Engineer: The target is an NAD(P)-dependent oxidoreductase from Thermoleophilia, possibly just one domain of it: MGRTVLHVGPAGHGQSVKLLNNTVAAVNAAALAEALTAGRAQGIDVDALMAVMRTGSGGSAMLELKGGPMAEHDFTPLFKLAHMLKDLRHTLEESRAPLTIARSAAALYEQAEVEGHGEEDFAAVITAAEGQLHKSQT

The starting minibinder is: SRFDEMREEIRARYEKIAKDADEEDREEMEEVVDEMFDQLDAVENRPDATEEDVDRALKKTKPQILFLFMFFGGDADDDD

Co-folded model of the target and the binder:
Amino acid sequence: MGRTVLHVGPAGHGQSVKLLNNTVAAVNAAALAEALTAGRAQGIDVDALMAVMRTGSGGSAMLELKGGPMAEHDFTPLFKLAHMLKDLRHTLEESRAPLTIARSAAALYEQAEVEGHGEEDFAAVITAAEGQLHKSQT
Amino acid sequence: SRFDEMREEIRARYEKIAKDADEEDREEMEEVVDEMFDQLDAVENRPDATEEDVDRALKKTKPQILFLFMFFGGDADDDD
Repeated sequence: MGRTVLHVGPAGHGQSVKLLNNTVAAVNAAALAEALTAGRAQGIDVDALMAVMRTGSGGSAMLELKGGPMAEHDFTPLFKLAHMLKDLRHTLEESRAPLTIARSAAALYEQAEVEGHGEEDFAAVITAAEGQLHKSQT
Repeated sequence: SRFDEMREEIRARYEKIAKDADEEDREEMEEVVDEMFDQLDAVENRPDATEEDVDRALKKTKPQILFLFMFFGGDADDDD
């Protein structure tokens, strides 16, 4: 098996790179959760939607890792929602950049945590997207 | 025995990542490793498990191993 060796700058930035990676992953998962929720509400077959995304420009590592769990509501934790939210908050507090999209995504994770999903996988963020849909329809 | 090879891979990757992890990350990684081992044990302990059940468990577990590396690991370069 070939090994990929990545150097992320002069030295000592590994934790910062991890946090930025997890920030983008969290944003992508939140966007995916909203898209699946919106698609289902329109009567679109979620498996068909994900199949189109896999080969289209909406594809992502989060689709491959979290699309199935989101569609099936299988939130067995591999990376806890509370931990992802902690990483997001850390990034938002320390960044000089405004990170507008990350801040919006963090609000969705906060909603899911308040609703009791903190110890579940961060795919459980889809429960917050589903909850917001129900509120908009009342 | 294929499960034994998988367990060995899980342990090796965990140890590589865990040595640089903080306590909270290490604790969460241990929970994920325990879940993967429970998943493999559940199939191995079934007397009626088929080759398809074994293959399905391995296919499920492999991405989980990579996930452990992706979200808890920092630097891919191993200088140690």

Analyst: All the structures and binding outcomes here are computed predictions, not measurements.

Engineer: What does E to N at position 31, in the binder's second helix, do?

Analyst: Predicted affinity is about the same, so the starting design remains the current lead. E31 forms a salt bridge with the target's K80, while neutral N31 finds no lasting partner. The binder also moves, and its F67 leaves the target's K66 and F122. That salt bridge appears dispensable.

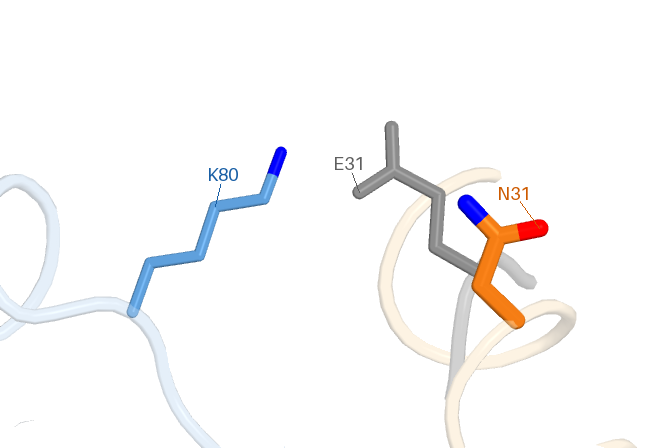
E to N at position 31 near the target's K80, with the old side chain gray, the new one orange and target residues blue. Here and below, any dashes link polar atoms that lie close in one sampled model; only those that persist from model to model count as bonds in the text.

Engineer: And E to R at position 35, a turn further along?

Analyst: Predicted affinity is higher, and this becomes the current lead. E35 only grazes the target's T76. With the binder repositioned, R35 lies against the target's P77 and hydrogen bonds to its backbone. Arginine's reach and its ability to donate hydrogen bonds probably suit this loop.

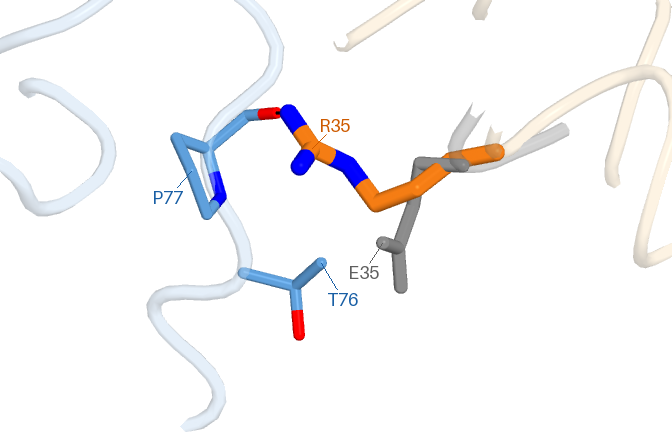
E to R at position 35, with the target's T76 and P77.

Engineer: The next step combines E to W at position 28, F to E at 71 and D to E at 80.

Analyst: The set is predicted to destabilize the complex greatly, and is dropped. No reliable binding arrangement emerges. In the current lead, E28 hydrogen bonds to the target's H83 and K80 backbone, and F71 nestles among its A25, M62, F79, M84 and F122. The binder's D80 has no regular partner. Putting charge into that hydrophobic pocket is a plausible cause, but is not isolated here.

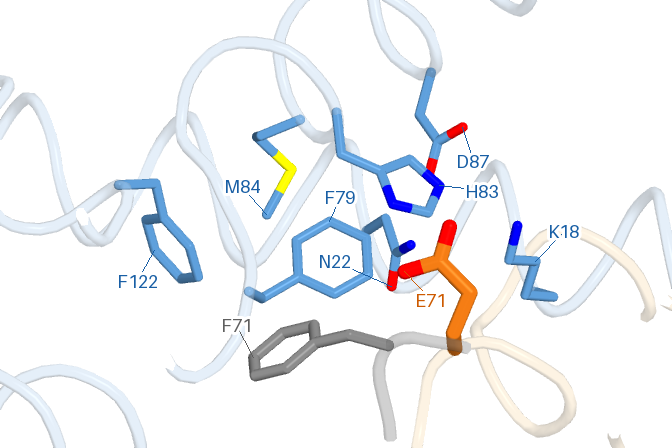
F to E at position 71, overlaid on the earlier design's pose, with target residues including F79, M84 and F122.

Engineer: What about E to N at position 24, Q to R at 64 and F to E at 71?

Analyst: Predicted affinity is far lower, so none is kept. The binder cannot be placed with confidence. In the current lead, E24 hardly reaches the target's K86, and Q64 rests on its L78. Both this step and the previous one introduce E71, which adds suspicion without clearing the other substitutions.

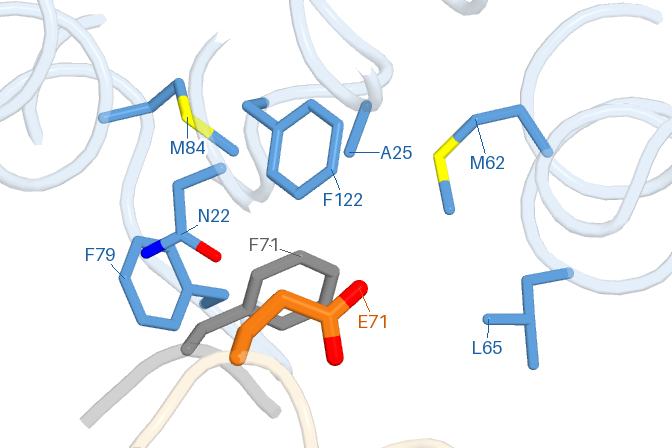
F to E at position 71, with target residues including N22, F79 and F122.

Engineer: Suppose we take V to Y at position 32, G to E at 73 and A to M at 76.

Analyst: Together they are predicted to destabilize the complex severely, and are discarded. V32 sits against the target's L78, G73 skims its K18, and A76 makes no consistent contact. Tyrosine might crowd the target loop, but with no trustworthy arrangement for the variant, that is conjecture.

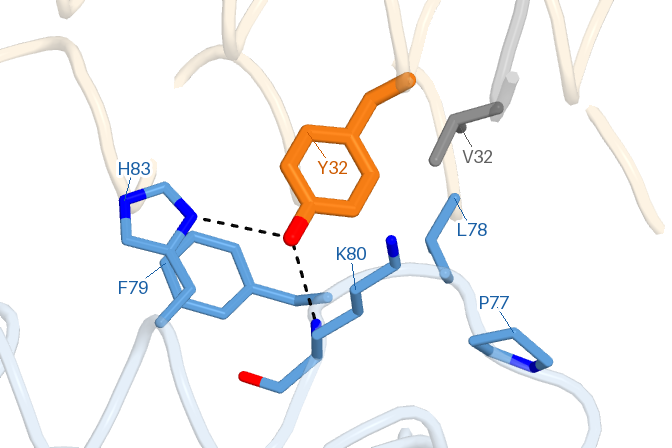
V to Y at position 32, with the target's P77, L78, F79, K80 and H83.

Engineer: How does E to L at position 28 fare alone?

Analyst: Predicted affinity is lower, and E28 stays. Leucine touches the target's F79 and H83 but cannot replace glutamate's hydrogen bonds to H83 and the K80 backbone. Some contacts also rearrange elsewhere. The site seems to favor a hydrogen bond acceptor over hydrophobic contact alone.

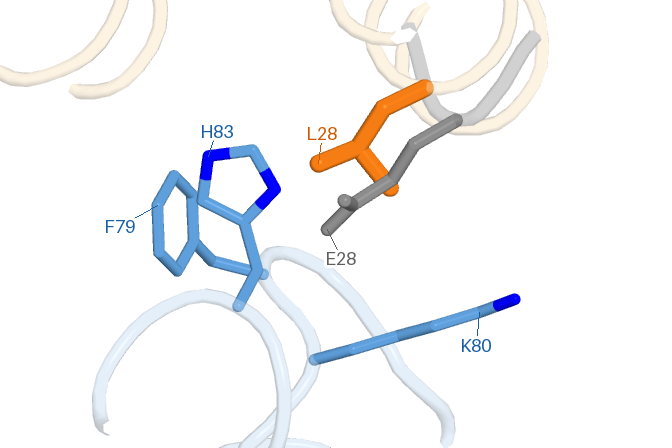
E to L at position 28, with the target's F79, K80 and H83.

Engineer: And Q to F at position 64, in the third helix?

Analyst: It is predicted to destabilize the complex, so Q64 stays. Both side chains lie against the target's L78, and the ring gains no new partner. The contacts don't explain the decline.

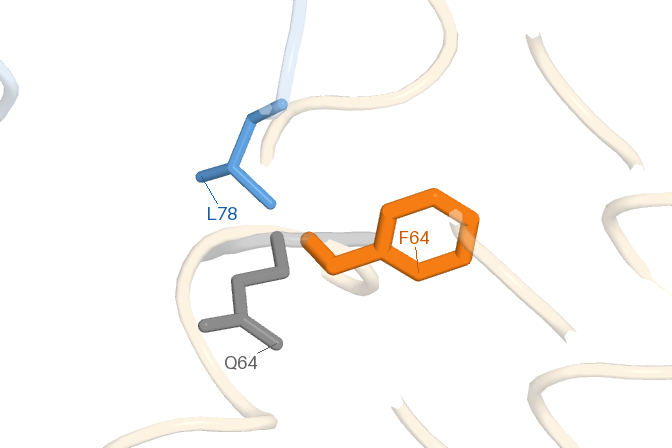
Q to F at position 64, with the target's L78.

Engineer: What follows from R to D at position 46, in a binder loop?

Analyst: Predicted affinity is essentially unchanged, and the current lead stands. Neither residue engages the target, which probably explains why reversing the charge matters so little. The binder's M70 loses contact with the target's L65 at no apparent cost.

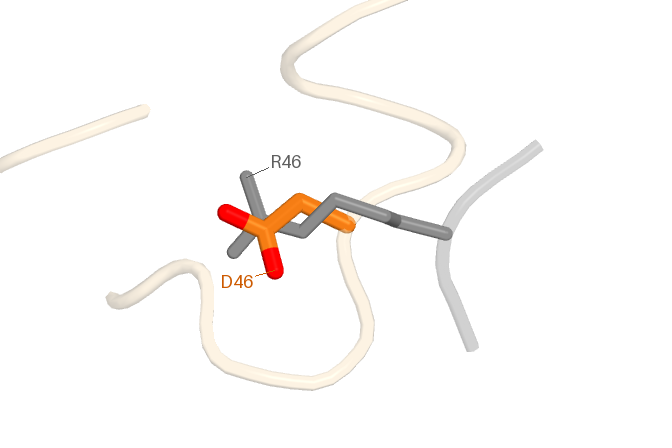
R to D at position 46, with no target residue near enough to draw.

Engineer: Then D to S at position 80, the binder's last residue?

Analyst: That leaves predicted affinity about level and is not adopted. Neither aspartate nor serine holds on to the target from this tail.

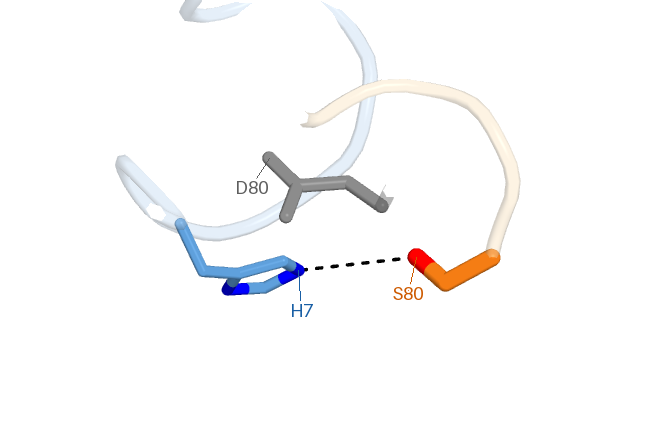
D to S at position 80, with the target's H7.

Engineer: Now three neighbors: F to L at position 71, F to L at 72 and G to S at 73.

Analyst: Predicted affinity is much lower, and the current lead is retained. The variant has no dependable placement. It removes both F71's ring from the pocket and F72's from the target's F79 and H83, while adding a side chain near the target's K18. Losing both rings may be too much, but the effects cannot be separated.

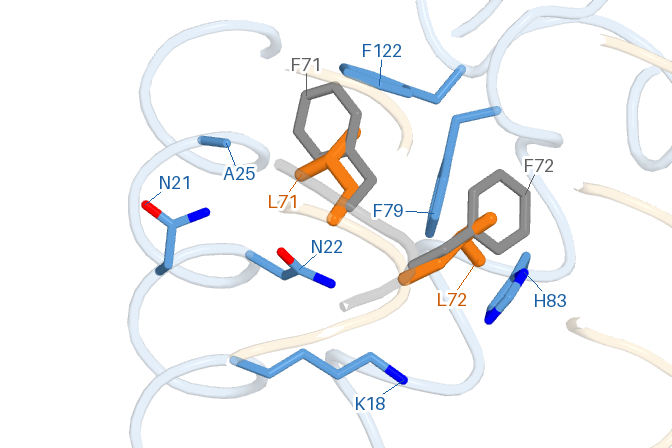
F to L at positions 71 and 72, with target residues including F79, H83 and F122.

Engineer: What about V to S at position 32, M to L at 36 and F to L at 71?

Analyst: This combination is predicted to stabilize the complex and becomes the current lead. S32 keeps valine's contact with the target's L78 and adds a hydrogen bond to its backbone. L36 also reaches L78, whereas M36 has no steady partner. L71 preserves the hydrogen bond from its own backbone to the target's N22 and still touches F79 and F122, but gives up A25, M62 and M84.

The binder resettles, with its P63, Q64 and F67 meeting the target's E64, L65 and A61, respectively. A better fit around L78 may underlie the gain, though no single substitution can be credited. Leucine at 71 is evidently acceptable in this setting.

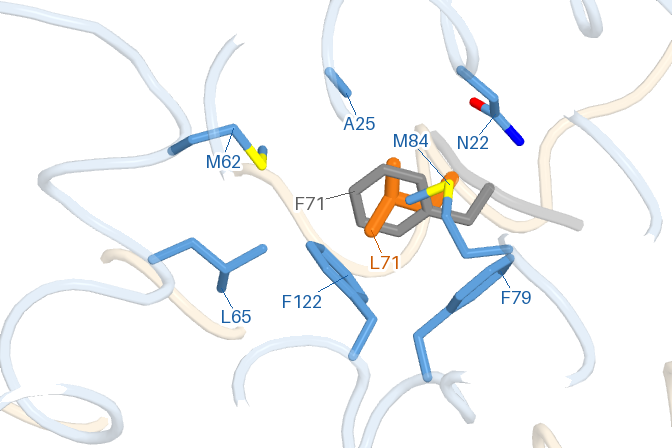
F to L at position 71, with target residues including N22, F79 and F122.

Engineer: Next come L to E at position 36, L to K at 68 and F to M at 72.

Analyst: Predicted affinity is drastically lower, so all are dropped. No credible complex forms in the prediction. The current lead's L36 and L68 both touch the target's L78, and charged replacements probably suit that greasy side chain poorly. Losing F72's ring against the target's F79 and H83 could also contribute.

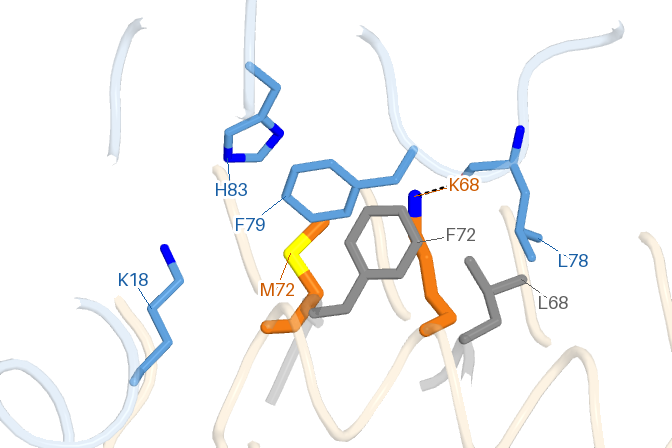
F to M at position 72 and L to K at 68, with the target's K18, L78, F79 and H83.

Engineer: And E to D at position 28, E to D at 31 and F to Q at 72?

Analyst: These are predicted to destabilize the complex greatly, and are not kept. The shorter D28 forms a salt bridge with the target's K80 but loses the hydrogen bonds to its backbone and to H83. D31 loses its K80 salt bridge, Q72 lets go of the target's F79 and H83, and the binder moves. Since position 31 tolerates losing that bridge in the first step, 28 and 72 are the likelier causes.

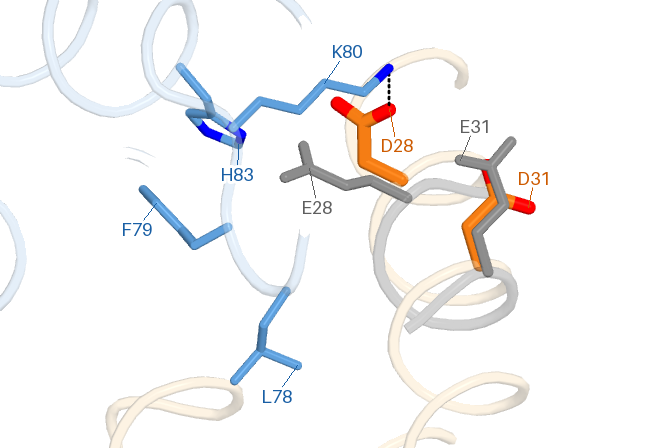
E to D at positions 28 and 31, with the target's L78, F79, K80 and H83.

Engineer: What does F to L at position 67 do?

Analyst: Predicted affinity hardly moves, so F67 stays. Leucine trades the target's A61 for M62, L65 and L78, while the binder's P63 and Q64 lose their contacts with the target's E64 and L65. The gains and losses may cancel.

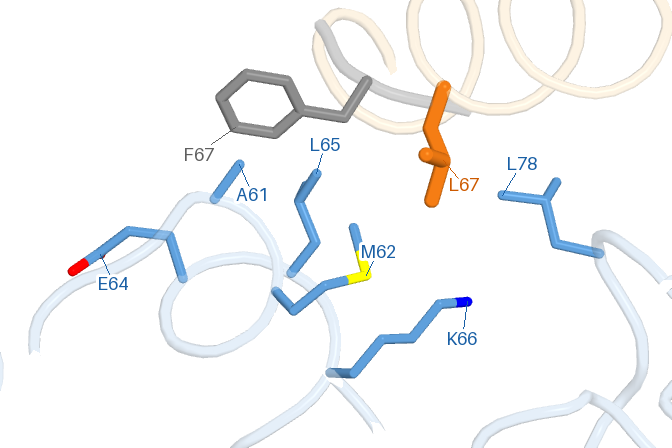
F to L at position 67, with target residues including A61, M62, L65 and L78.

Engineer: How about M to Q at position 70?

Analyst: The substitution is predicted to stabilize the complex, making this the current lead. Both residues only brush the target's N21 and N22, but the binder's neighboring L71 now reaches the target's M84. An amide may suit this polar edge better, though the direct contacts offer no explanation.

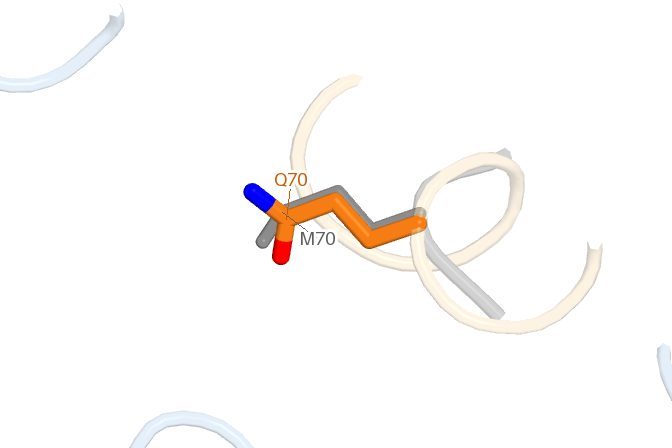
M to Q at position 70, with no target residue near enough to draw.

Engineer: And K to M at position 60, earlier in that helix?

Analyst: Predicted affinity is lower, and K60 stays. Neither residue makes a lasting target contact, and the binder's L68 even gains one with the target's F79. The contacts leave this result unexplained.

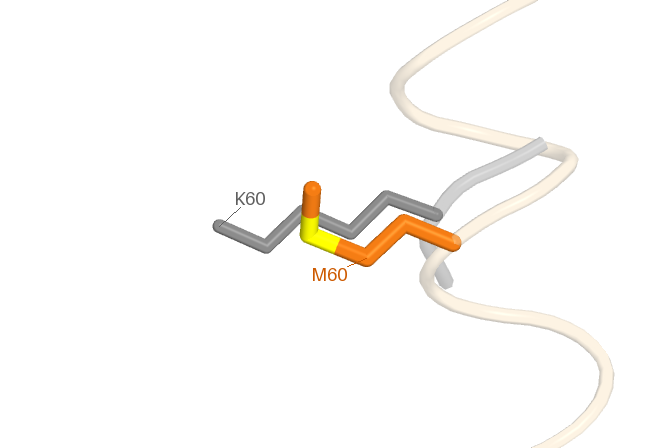
K to M at position 60, with no target residue near enough to draw.

Engineer: What happens with L to E at position 71 by itself?

Analyst: It is predicted to destabilize the complex, so L71 stays. Glutamate hydrogen bonds to the target's N22 and still touches F79, but loses M84 and F122 and comes close to the negatively charged D87. The binder also changes position. Lost hydrophobic contact and charge repulsion are likely causes, consistent with both earlier combinations containing E71.

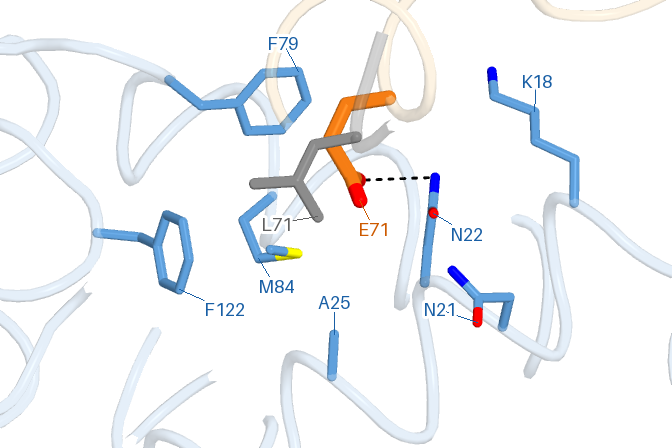
L to E at position 71, with target residues including N22, F79, M84 and F122.

Engineer: And D to A at position 38, K to R at 59 and G to A at 73?

Analyst: Predicted affinity is about the same, and the current lead holds. Positions 38 and 59 engage the target neither before nor after. A73, like glycine, only skims the target's K18, so a small side chain seems tolerable there.

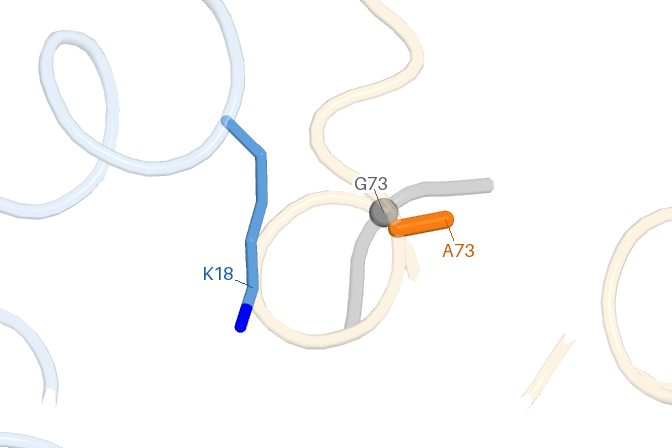
G to A at position 73, with the target's K18.

Engineer: Which design comes out best overall?

Analyst: The one carrying V to S at position 32, E to R at 35, M to L at 36, M to Q at 70 and F to L at 71. Its predicted affinity is far higher than the starting design's, and its interface is modelled with confidence: SRFDEMREEIRARYEKIAKDADEEDREEMEESVDRLFDQLDAVENRPDATEEDVDRALKKTKPQILFLFQLFGGDADDDD

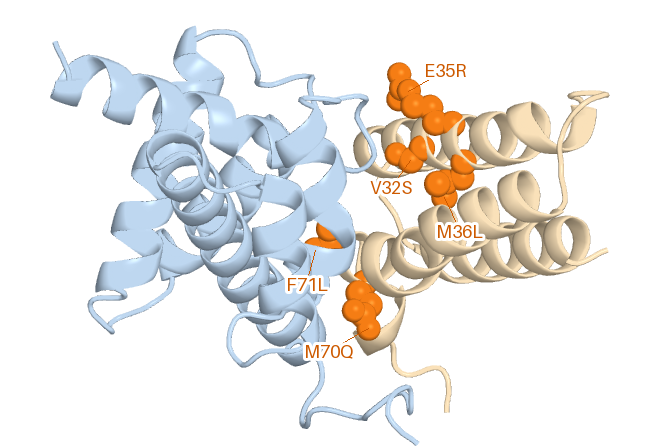
The final complex, with the target pale blue, the binder pale orange and side chains that differ from the start as orange spheres.

Engineer: So what does this target want from a binder?

Analyst: The predictions favor a close fit around the target's loop from P77 to K80. The binder's R35, S32 and E28 hydrogen bond to that backbone, with E28 also reaching the target's H83. The binder's L36, Q64 and L68 surround the target's L78, although the benefits of S32 and L36 are only seen in combination.

Position 71 favors a hydrophobic side chain, leucine or phenylalanine, against the target's F79, M84 and F122, with Q70 beside it. F72 looks worth keeping against the target's F79 and H83, though it is never changed alone. Position 67 accepts either phenylalanine or leucine, and positions 31, 46 and 80 tolerate the polar replacements tried.

The predictions argue against glutamate at 71, leucine at 28, phenylalanine at 64 and methionine at 60. More tentatively, they discourage charges at 36 and 68, a bulky residue at 32 and a shorter acid at 28.